How does a small protein grip a surface that mixes greasy side chains with charges and exposed backbone? Covering nonpolar groups sheds water favorably, but every polar group buried along the way needs a partner. Here a 67-residue minibinder faces that problem on the strands and loops of a family 6 carbohydrate binding module from Tautonia.

Target sequence: MTTPLSVASVLIAAALSGGEPPFRPEPDRNGILELPASRAGLLGDRLRIEGAPSYVVDWTSATDRVQWDFELAEAGRFVVLVEYGAPAGRGGATFEVVAADQRRQAAVHATGGASRFLPQPMKGAIDLPGGPNRLEVRALDAPGGLVMNLRRIRLVPAQE

Starting binder, with two helices and flanking loops: RSRTQDFLIRILRSEIDRALREERGNPPPPDGDDDAPAQLRAFLEHLRRWLEDGDDGDEFFLPLPPR

Backbone model:
Amino acid sequence: MTTPLSVASVLIAAALSGGEPPFRPEPDRNGILELPASRAGLLGDRLRIEGAPSYVVDWTSATDRVQWDFELAEAGRFVVLVEYGAPAGRGGATFEVVAADQRRQAAVHATGGASRFLPQPMKGAIDLPGGPNRLEVRALDAPGGLVMNLRRIRLVPAQE
Amino acid sequence: RSRTQDFLIRILRSEIDRALREERGNPPPPDGDDDAPAQLRAFLEHLRRWLEDGDDGDEFFLPLPPR
């Protein structure tokens, strides 16, 4: 026996989203959500997906953006991990994660190679509502002609 | 140190350990920089410092001025 409020909330959300099932990242056993490059929307003429596991490459313009549209079963608070690779000769870019009207900025640091992916936490945490969400990563500049090769975003539950 | 920091250390420690093992066990990547092992270690040291101290955000997280 289900409660009427739970069923009604799901049906209203689906109708408002236009009927197509949203991307709903499944938490792992630690509660961590993953936004992989394979589920990203690419906003830029040169951006493309490469590799197995997939990552975003050819991010050479500060006007390009990588975004995820997804749905959360319930509101939560998260530290954002950005997993990327960047060579030293092309470094110095600054990027921004934007979600739910919150912004977190960081610099791209050399990881030892464009295909050597390392996680970088964003400072602080973000609060995401239940239901539809968009998280966007965008460059603020690209002085070396490359922003980064972006593998995935992870949302790590922030506790107490 | 917060519960969130403890959790992050646990998650990222295994990834740091994996990265270090791969550096020792593999030749340098063919597309990597000449000093790729030093860059890897510098990145991981900044990450470790942030996770343990909670205080190095400006250099690790804030943008460097553009040229």

Every structure and change in binding described here is computed, and none is measured. Mutations always belong to the binder and are made on the working design, the best so far.

## Design 1: Helix 1 and the loops

What follows from F7N, E15S, D33A and P66A? Phe7 lies against target Asn30, Ile32 and Val156, and Glu15 pairs with target Arg154 near the like charge of Glu83. Asp33 meets target Pro87 and Ala88, while Pro66 has no lasting partner.

The design scores below the start and cannot be placed reliably. Lost nonpolar contact, lost polar bonds or both could be responsible.

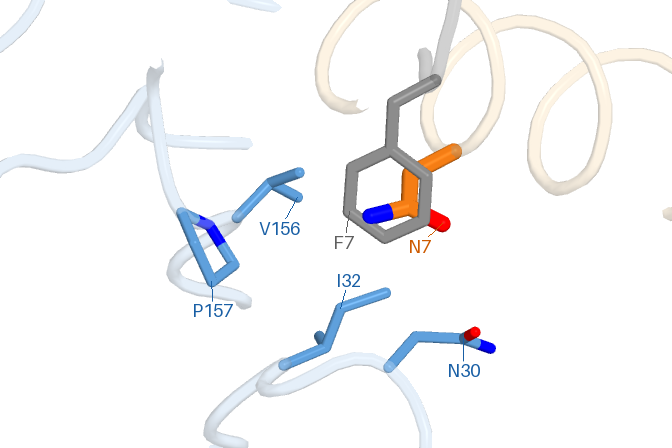
F7N near target Asn30, Ile32 and Val156, with the old side chain gray, the new one orange and target residues blue. Dashes in these pictures mark polar contacts in a single prediction; the discussion ignores those that don't recur across predictions.

## Design 2: Two rings and two small residues

How does the binder take T4Y, G32N, F43T and F61V? Thr4 hydrogen-bonds to the backbone of target Gln159, and Gly32 grazes target Gly112. Phe43, on helix 2, nestles among target Tyr84, His109, Thr111, Leu118 and Pro119; Phe61 covers target Met122 and Lys123.

The set is predicted to be harmful, and its binding geometry is uncertain. Shrinking the well-surrounded Phe43 is a plausible cause, though not an isolated one.

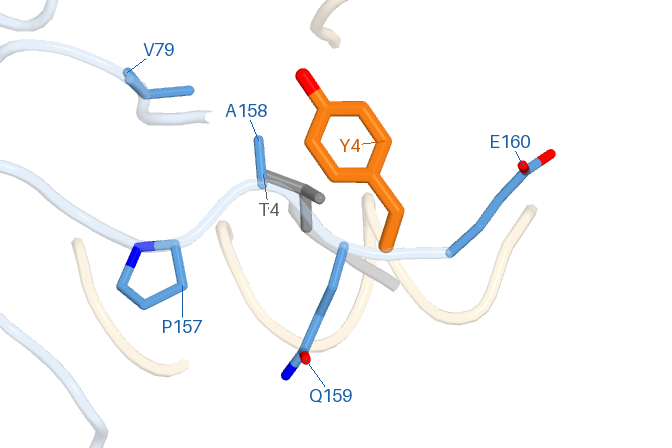
T4Y beside target Ala158, Gln159 and Glu160.

## Design 3: Position 7 alone

What does F7N do by itself, putting an amide where the ring meets target Asn30, Ile32 and Val156?

It is expected to reduce affinity, and no dependable pose emerges. Asparagine probably covers this largely nonpolar patch poorly. This mutation could suffice to explain design 1, leaving its companions unjudged.

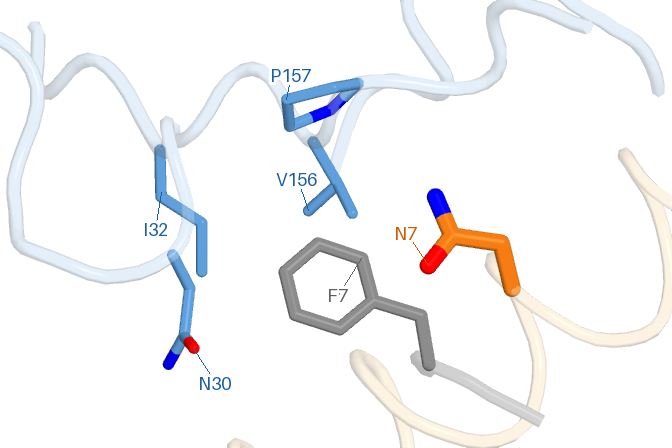
F7N with target Asn30, Ile32, Val156 and Pro157.

## Design 4: An isomer and an acid

Consider I16L with Q39D. Ile16 on helix 1 has no regular partner, while Gln39 on helix 2 touches target Ala110 and hydrogen-bonds to the backbone of Gly112. What happens?

This design scores below the working design. Neither new residue holds a contact, the binder shifts, and Asp33 loses its bond to target Ala88. Aspartate is shorter and lacks glutamine's hydrogen-bond donor, which may matter here, but I16L could also contribute.

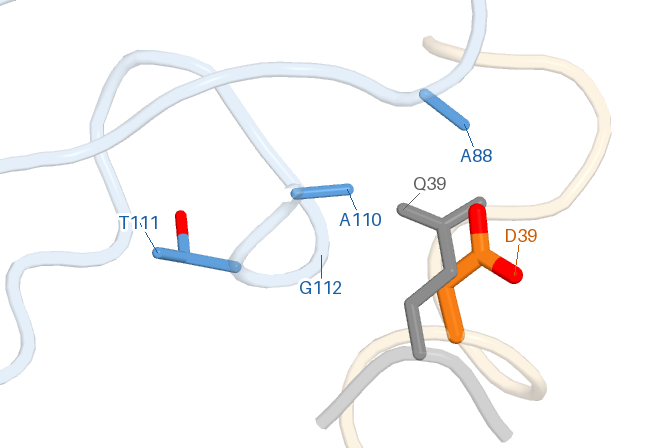
Q39D near target Ala88, Ala110 and Gly112.

## Design 5: Around the prolines

Is there room for L12H, E15F, L47F and G57Q? Leu12 touches target Pro119, Leu47 touches target Pro121, Glu15 pairs with target Arg154, and Gly57 brushes target Lys123.

Together they are expected to reduce affinity sharply. Adding so much bulk may crowd the interface, but without a trustworthy structure no single mutation can be blamed.

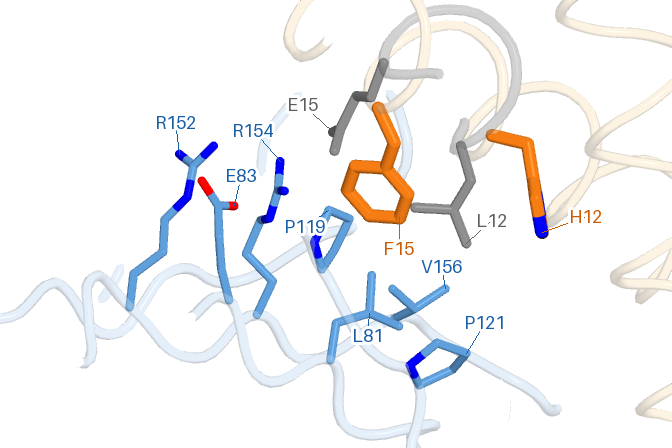
E15F and L12H near target Glu83, Pro119, Pro121 and Arg154.

## Design 6: Nonpolar replacements

What about R3M, F7L, L8F and Q39V? Arg3 forms a salt bridge with target Glu160. Phe7 and Leu8 share target Val156, Leu8 also reaches target Val79, and Gln39 bonds to target Gly112.

The combination scores below the working design, with its placement unresolved. Greasiness alone is apparently not enough: these mutations remove polar bonds and rearrange the bulk on helix 1.

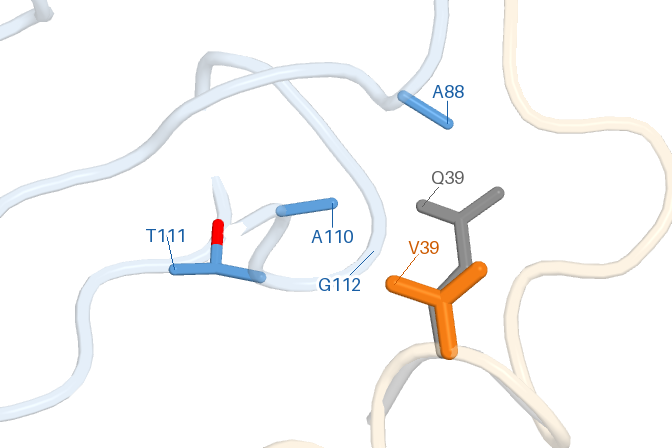
Q39V beside target Ala110, Thr111 and Gly112.

## Design 7: Charge and ring chemistry

How do E15K, D33P, F43Y and F60M fare? Glu15 sits between target Glu83 and Arg154, Asp33 bonds to the backbone of target Ala88, Phe43 lies by target Leu118, and Phe60 meets target His109 and Gln120.

They are predicted to be very harmful, and the model settles on no clear arrangement. A buried hydroxyl at 43 or a lysine facing an arginine could be costly, but the causes cannot be separated.

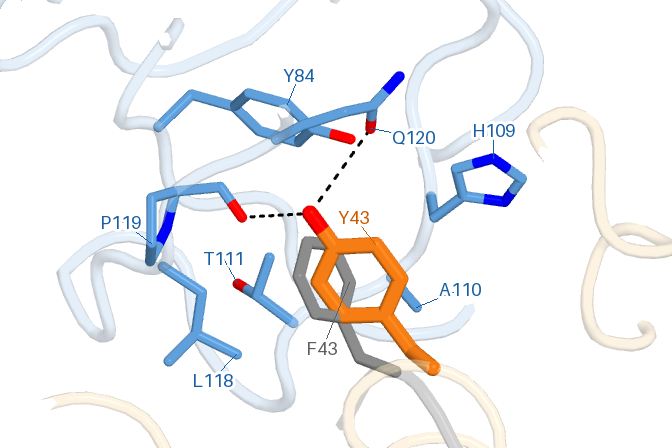
F43Y among target Tyr84, His109, Thr111, Leu118 and Pro119.

## Design 8: Two leucines

Leu12 rests against target Pro119, while Leu64, in the tail, has no steady partner. What do L12W and L64Q do?

The pair is expected to reduce affinity. No reliable complex is available to inspect, but Leu12 is the one at the interface, so an oversized tryptophan is the likelier explanation.

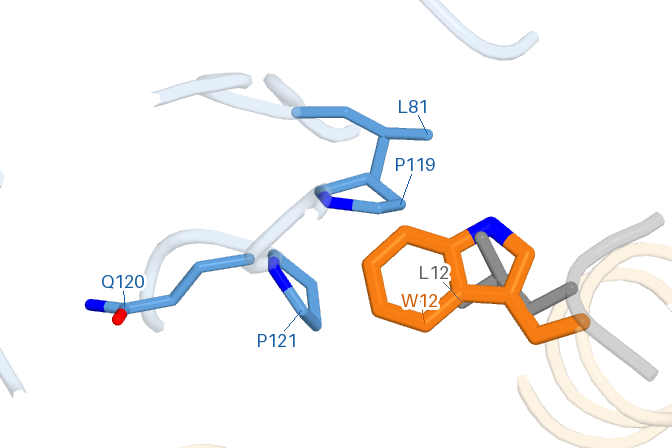
L12W near target Leu81, Pro119 and Pro121.

## Design 9: Acids in the tail

What is the effect of F61D and P63E, given that Phe61 covers target Met122 and Lys123 and Pro63 only skims target Ala107?

They are predicted to be harmless, scoring about level, and the working design stays. Neither acid engages the target, but His46 gains a hydrogen bond to target His109 and Asp55 meets target Lys123. The ring at 61 seems dispensable, perhaps because other contacts compensate.

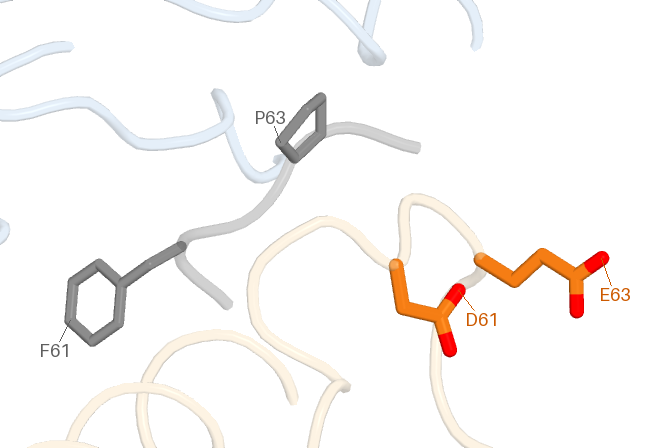
F61D and P63E, with the old binder laid onto the new pose and no target residue close enough to draw.

## Design 10: An acid on helix 1

How does F7D alone compare with the phenylalanine that covers target Asn30, Ile32 and Val156?

It scores below the working design. Asp7 finds no partner, and Thr4 loses its bond to target Gln159, although Leu8 gains target Leu81. As with asparagine, a small polar group seems unable to replace the ring.

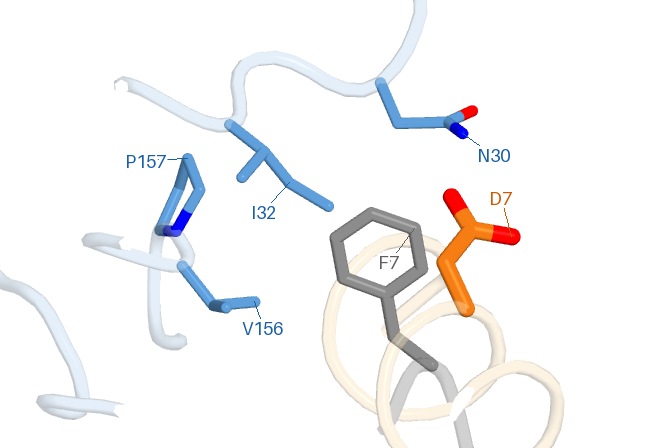
F7D near target Asn30, Ile32 and Val156.

## Design 11: Charges on both helices

Phe7 and Leu8 flank target Val156, Ala36 sits against target Gly112, and Phe43 contacts target Tyr84 and Leu118, among others. What comes of F7K, L8K, A36G and F43D?

A large loss of affinity is expected, and the pose is indeterminate. Burying charges against nonpolar surface is probably expensive, and glycine may also loosen helix 2.

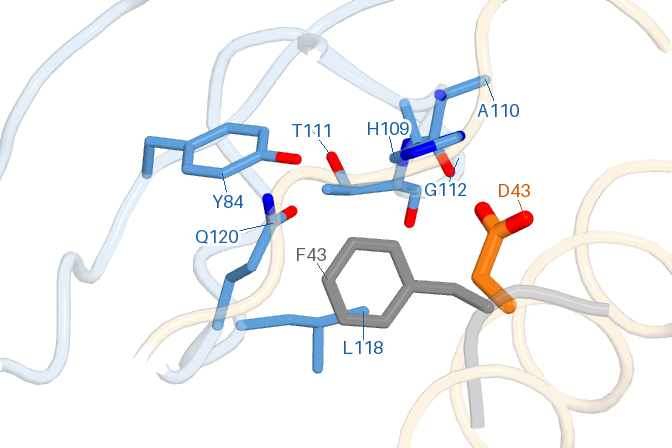
F43D, with the variant laid onto the earlier design's pose, near target Tyr84, His109, Thr111 and Leu118.

## Design 12: Smaller side chains

What happens with R24E, Q39D, W50Y and F61N? Arg24 on helix 1 has no stable contact, and Gln39 meets target Ala110 and Gly112. Trp50 on helix 2 touches target Pro121, and Phe61 covers target Met122 and Lys123.

This set scores above the start and becomes the working design. Asn61 keeps the old neighbors and adds a hydrogen bond to the backbone of target Pro121. Tyr50 retains that proline, Asp39 keeps Ala110, Glu24 stays free, and Leu44 gains target Leu118. The new bond may help, but credit belongs to the group. Q39D, also present in design 4, is evidently tolerable in this company.

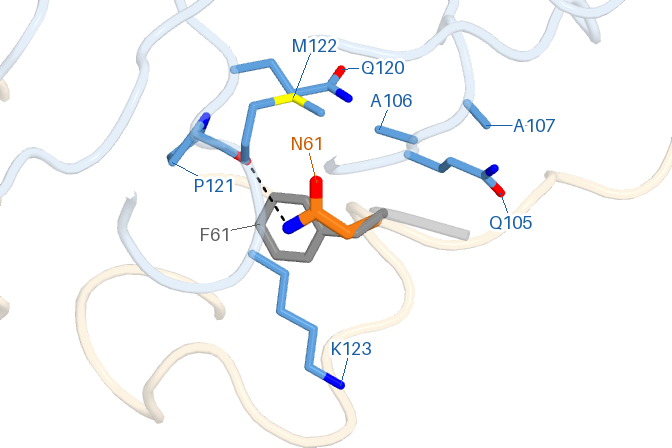
F61N beside target Pro121, Met122 and Lys123.

## Design 13: Early in each helix

Arg3 now leans on target Gln159, and Ala36 on target Gly112. How do R3T and A36L fare?

They are predicted to be strongly harmful, leaving no credible pose. Leucine may not fit where alanine approaches the target backbone so closely, though losing Arg3 could matter too.

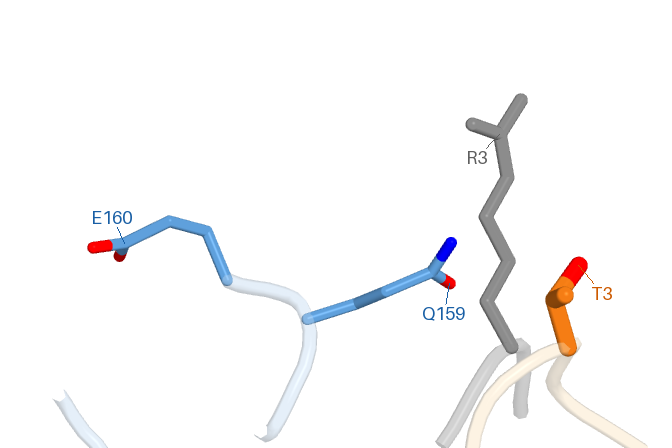
R3T near target Gln159 and Glu160.

## Design 14: Along the interface

What results from R3L, D39E, L44A and D55N? Arg3 touches target Gln159, Asp39 target Ala110, Leu44 target Leu118, and Asp55 target Lys123.

The design scores far below the working design. Glu39 reaches more of the target loop, adding Ala88 and Gly112, but Ala44 loses contact and Leu3 and Asn55 make only glancing ones. Asn61 also leaves target Met122 and Lys123. These scattered losses plausibly outweigh the gains.

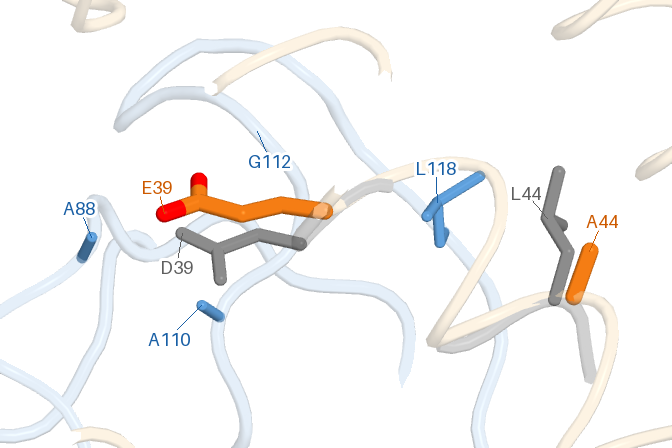
D39E and L44A with target Ala88, Ala110, Gly112 and Leu118.

## Design 15: Removing two charges

What if R3L is paired with D33V? Arg3 contacts target Gln159, while the loop residue Asp33 now only grazes target Ala88.

Affinity is expected to fall steeply. Leu3 hardly reaches Gln159, Val33 has no partner, and Asn61 loses target Met122. Such small contact changes do not explain so large a drop. Every design replacing Arg3 has scored lower, but each carried other mutations.

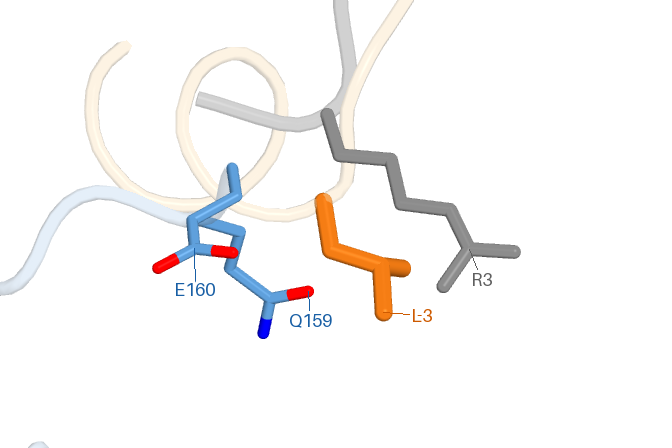
R3L beside target Gln159 and Glu160.

## Design 16: Redistributing bulk

Can the interface accommodate T4M, L8F, D39M and Y50V? Thr4 bonds to the backbone of target Gln159, Leu8 touches target Val156, Asp39 target Ala110, and Tyr50 target Pro121.

The prediction is that they are very harmful, with no well-defined complex. Methionine lacks threonine's hydroxyl and valine lacks tyrosine's reach; either might contribute, as might crowding at position 8.

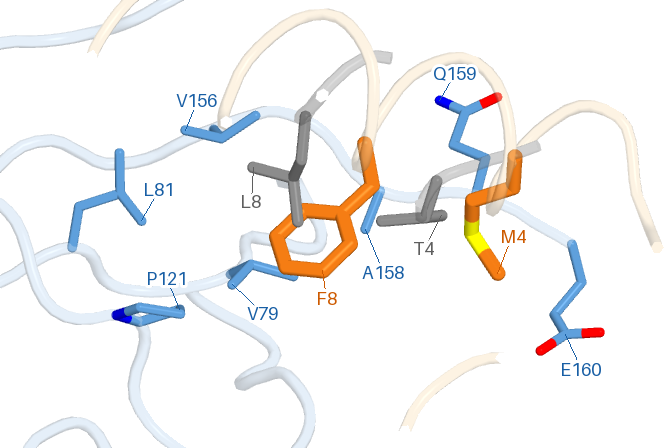
T4M and L8F near target Val79, Leu81, Val156 and Gln159.

## Design 17: Rings on helix 2

Asp39 touches target Ala110, and Leu47 touches target Pro121. What do D39H and L47F bring?

They are expected to enhance affinity, and both enter the working design. His39 spans target Ala88 and Ala110, while Phe47 reaches target His109, Gln120 and Pro121. The binder shifts, bringing Ile16 to target Leu118 and Glu23 to target Arg116, while Phe43 leaves target Tyr84. Broader coverage by the rings probably helps, though their shares are unknown. L47F also appeared in design 5, a warning against judging a mutation by its companions.

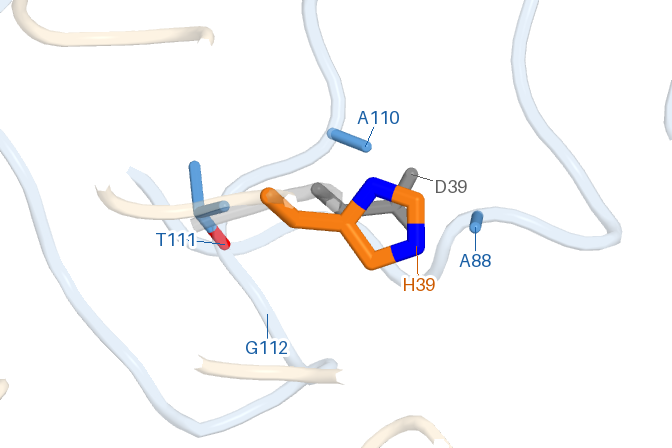
D39H near target Ala88, Ala110 and Gly112.

## Design 18: Position 15 alone

Glu15 touches target Pro119 and forms a salt bridge with target Arg154, but lies close to target Glu83. What does E15S do?

It is predicted to be helpful and is kept. Ser15 retains Pro119 while shedding both the salt bridge and the like-charge neighbor. Relief from repulsion, or from desolvating an acid, may outweigh the lost pairing. Lysine and phenylalanine also removed the acid, but are larger and came with other mutations in lower-scoring designs.

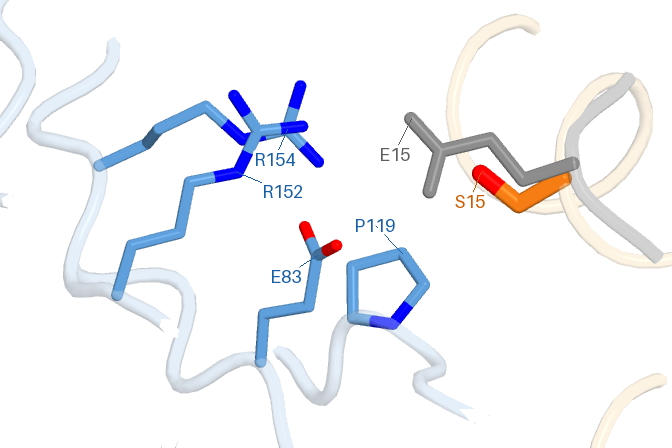
E15S with target Glu83, Pro119, Arg152 and Arg154.

## What the predictions favor

Design 18 is the best overall. It scores far above the start, has a confidently modelled interface, and carries E15S, R24E, Q39H, L47F, W50Y and F61N.

Final sequence: RSRTQDFLIRILRSSIDRALREEEGNPPPPDGDDDAPAHLRAFLEHFRRYLEDGDDGDEFNLPLPPR

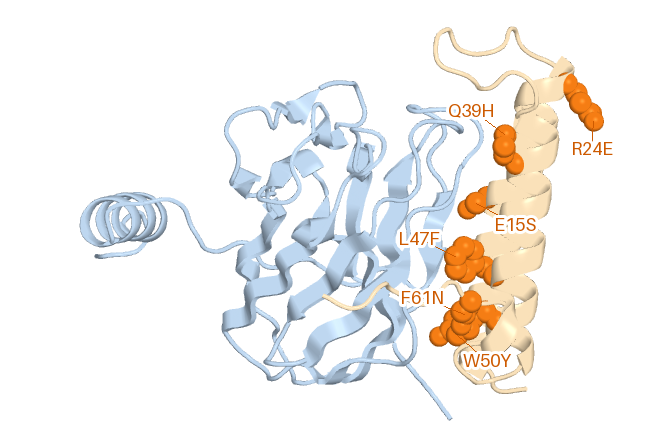
The whole final complex, with the target pale blue, the binder pale orange and side chains that differ from the start as orange spheres.

The predictions favor two nonpolar contact areas. On helix 1, Phe7, Leu8 and Ile11 cover the target strand residues Val79, Leu81 and Val156. On helix 2, Phe43, Phe47 and Tyr50 lay rings across target His109 and the stretch from Leu118 to Pro121, while His39 and the small Ala36 meet the loop around target Gly112.

Polar partners line the edges. Thr4, Asp31 and Asp33 bond to target backbone, Glu22 and Glu23 pair with target Arg116, and Asp56 pairs with target Lys123. Position 61 does not appear to need a ring.

The clearest lessons come from single mutations: keep a large nonpolar side chain at 7 rather than asparagine or aspartate, and prefer small, neutral serine to glutamate at 15, beside target Glu83. With less certainty, the predictions argue against replacing Arg3 or Phe43, adding bulk at 8, 12 or 36, and driving charges into the nonpolar patches.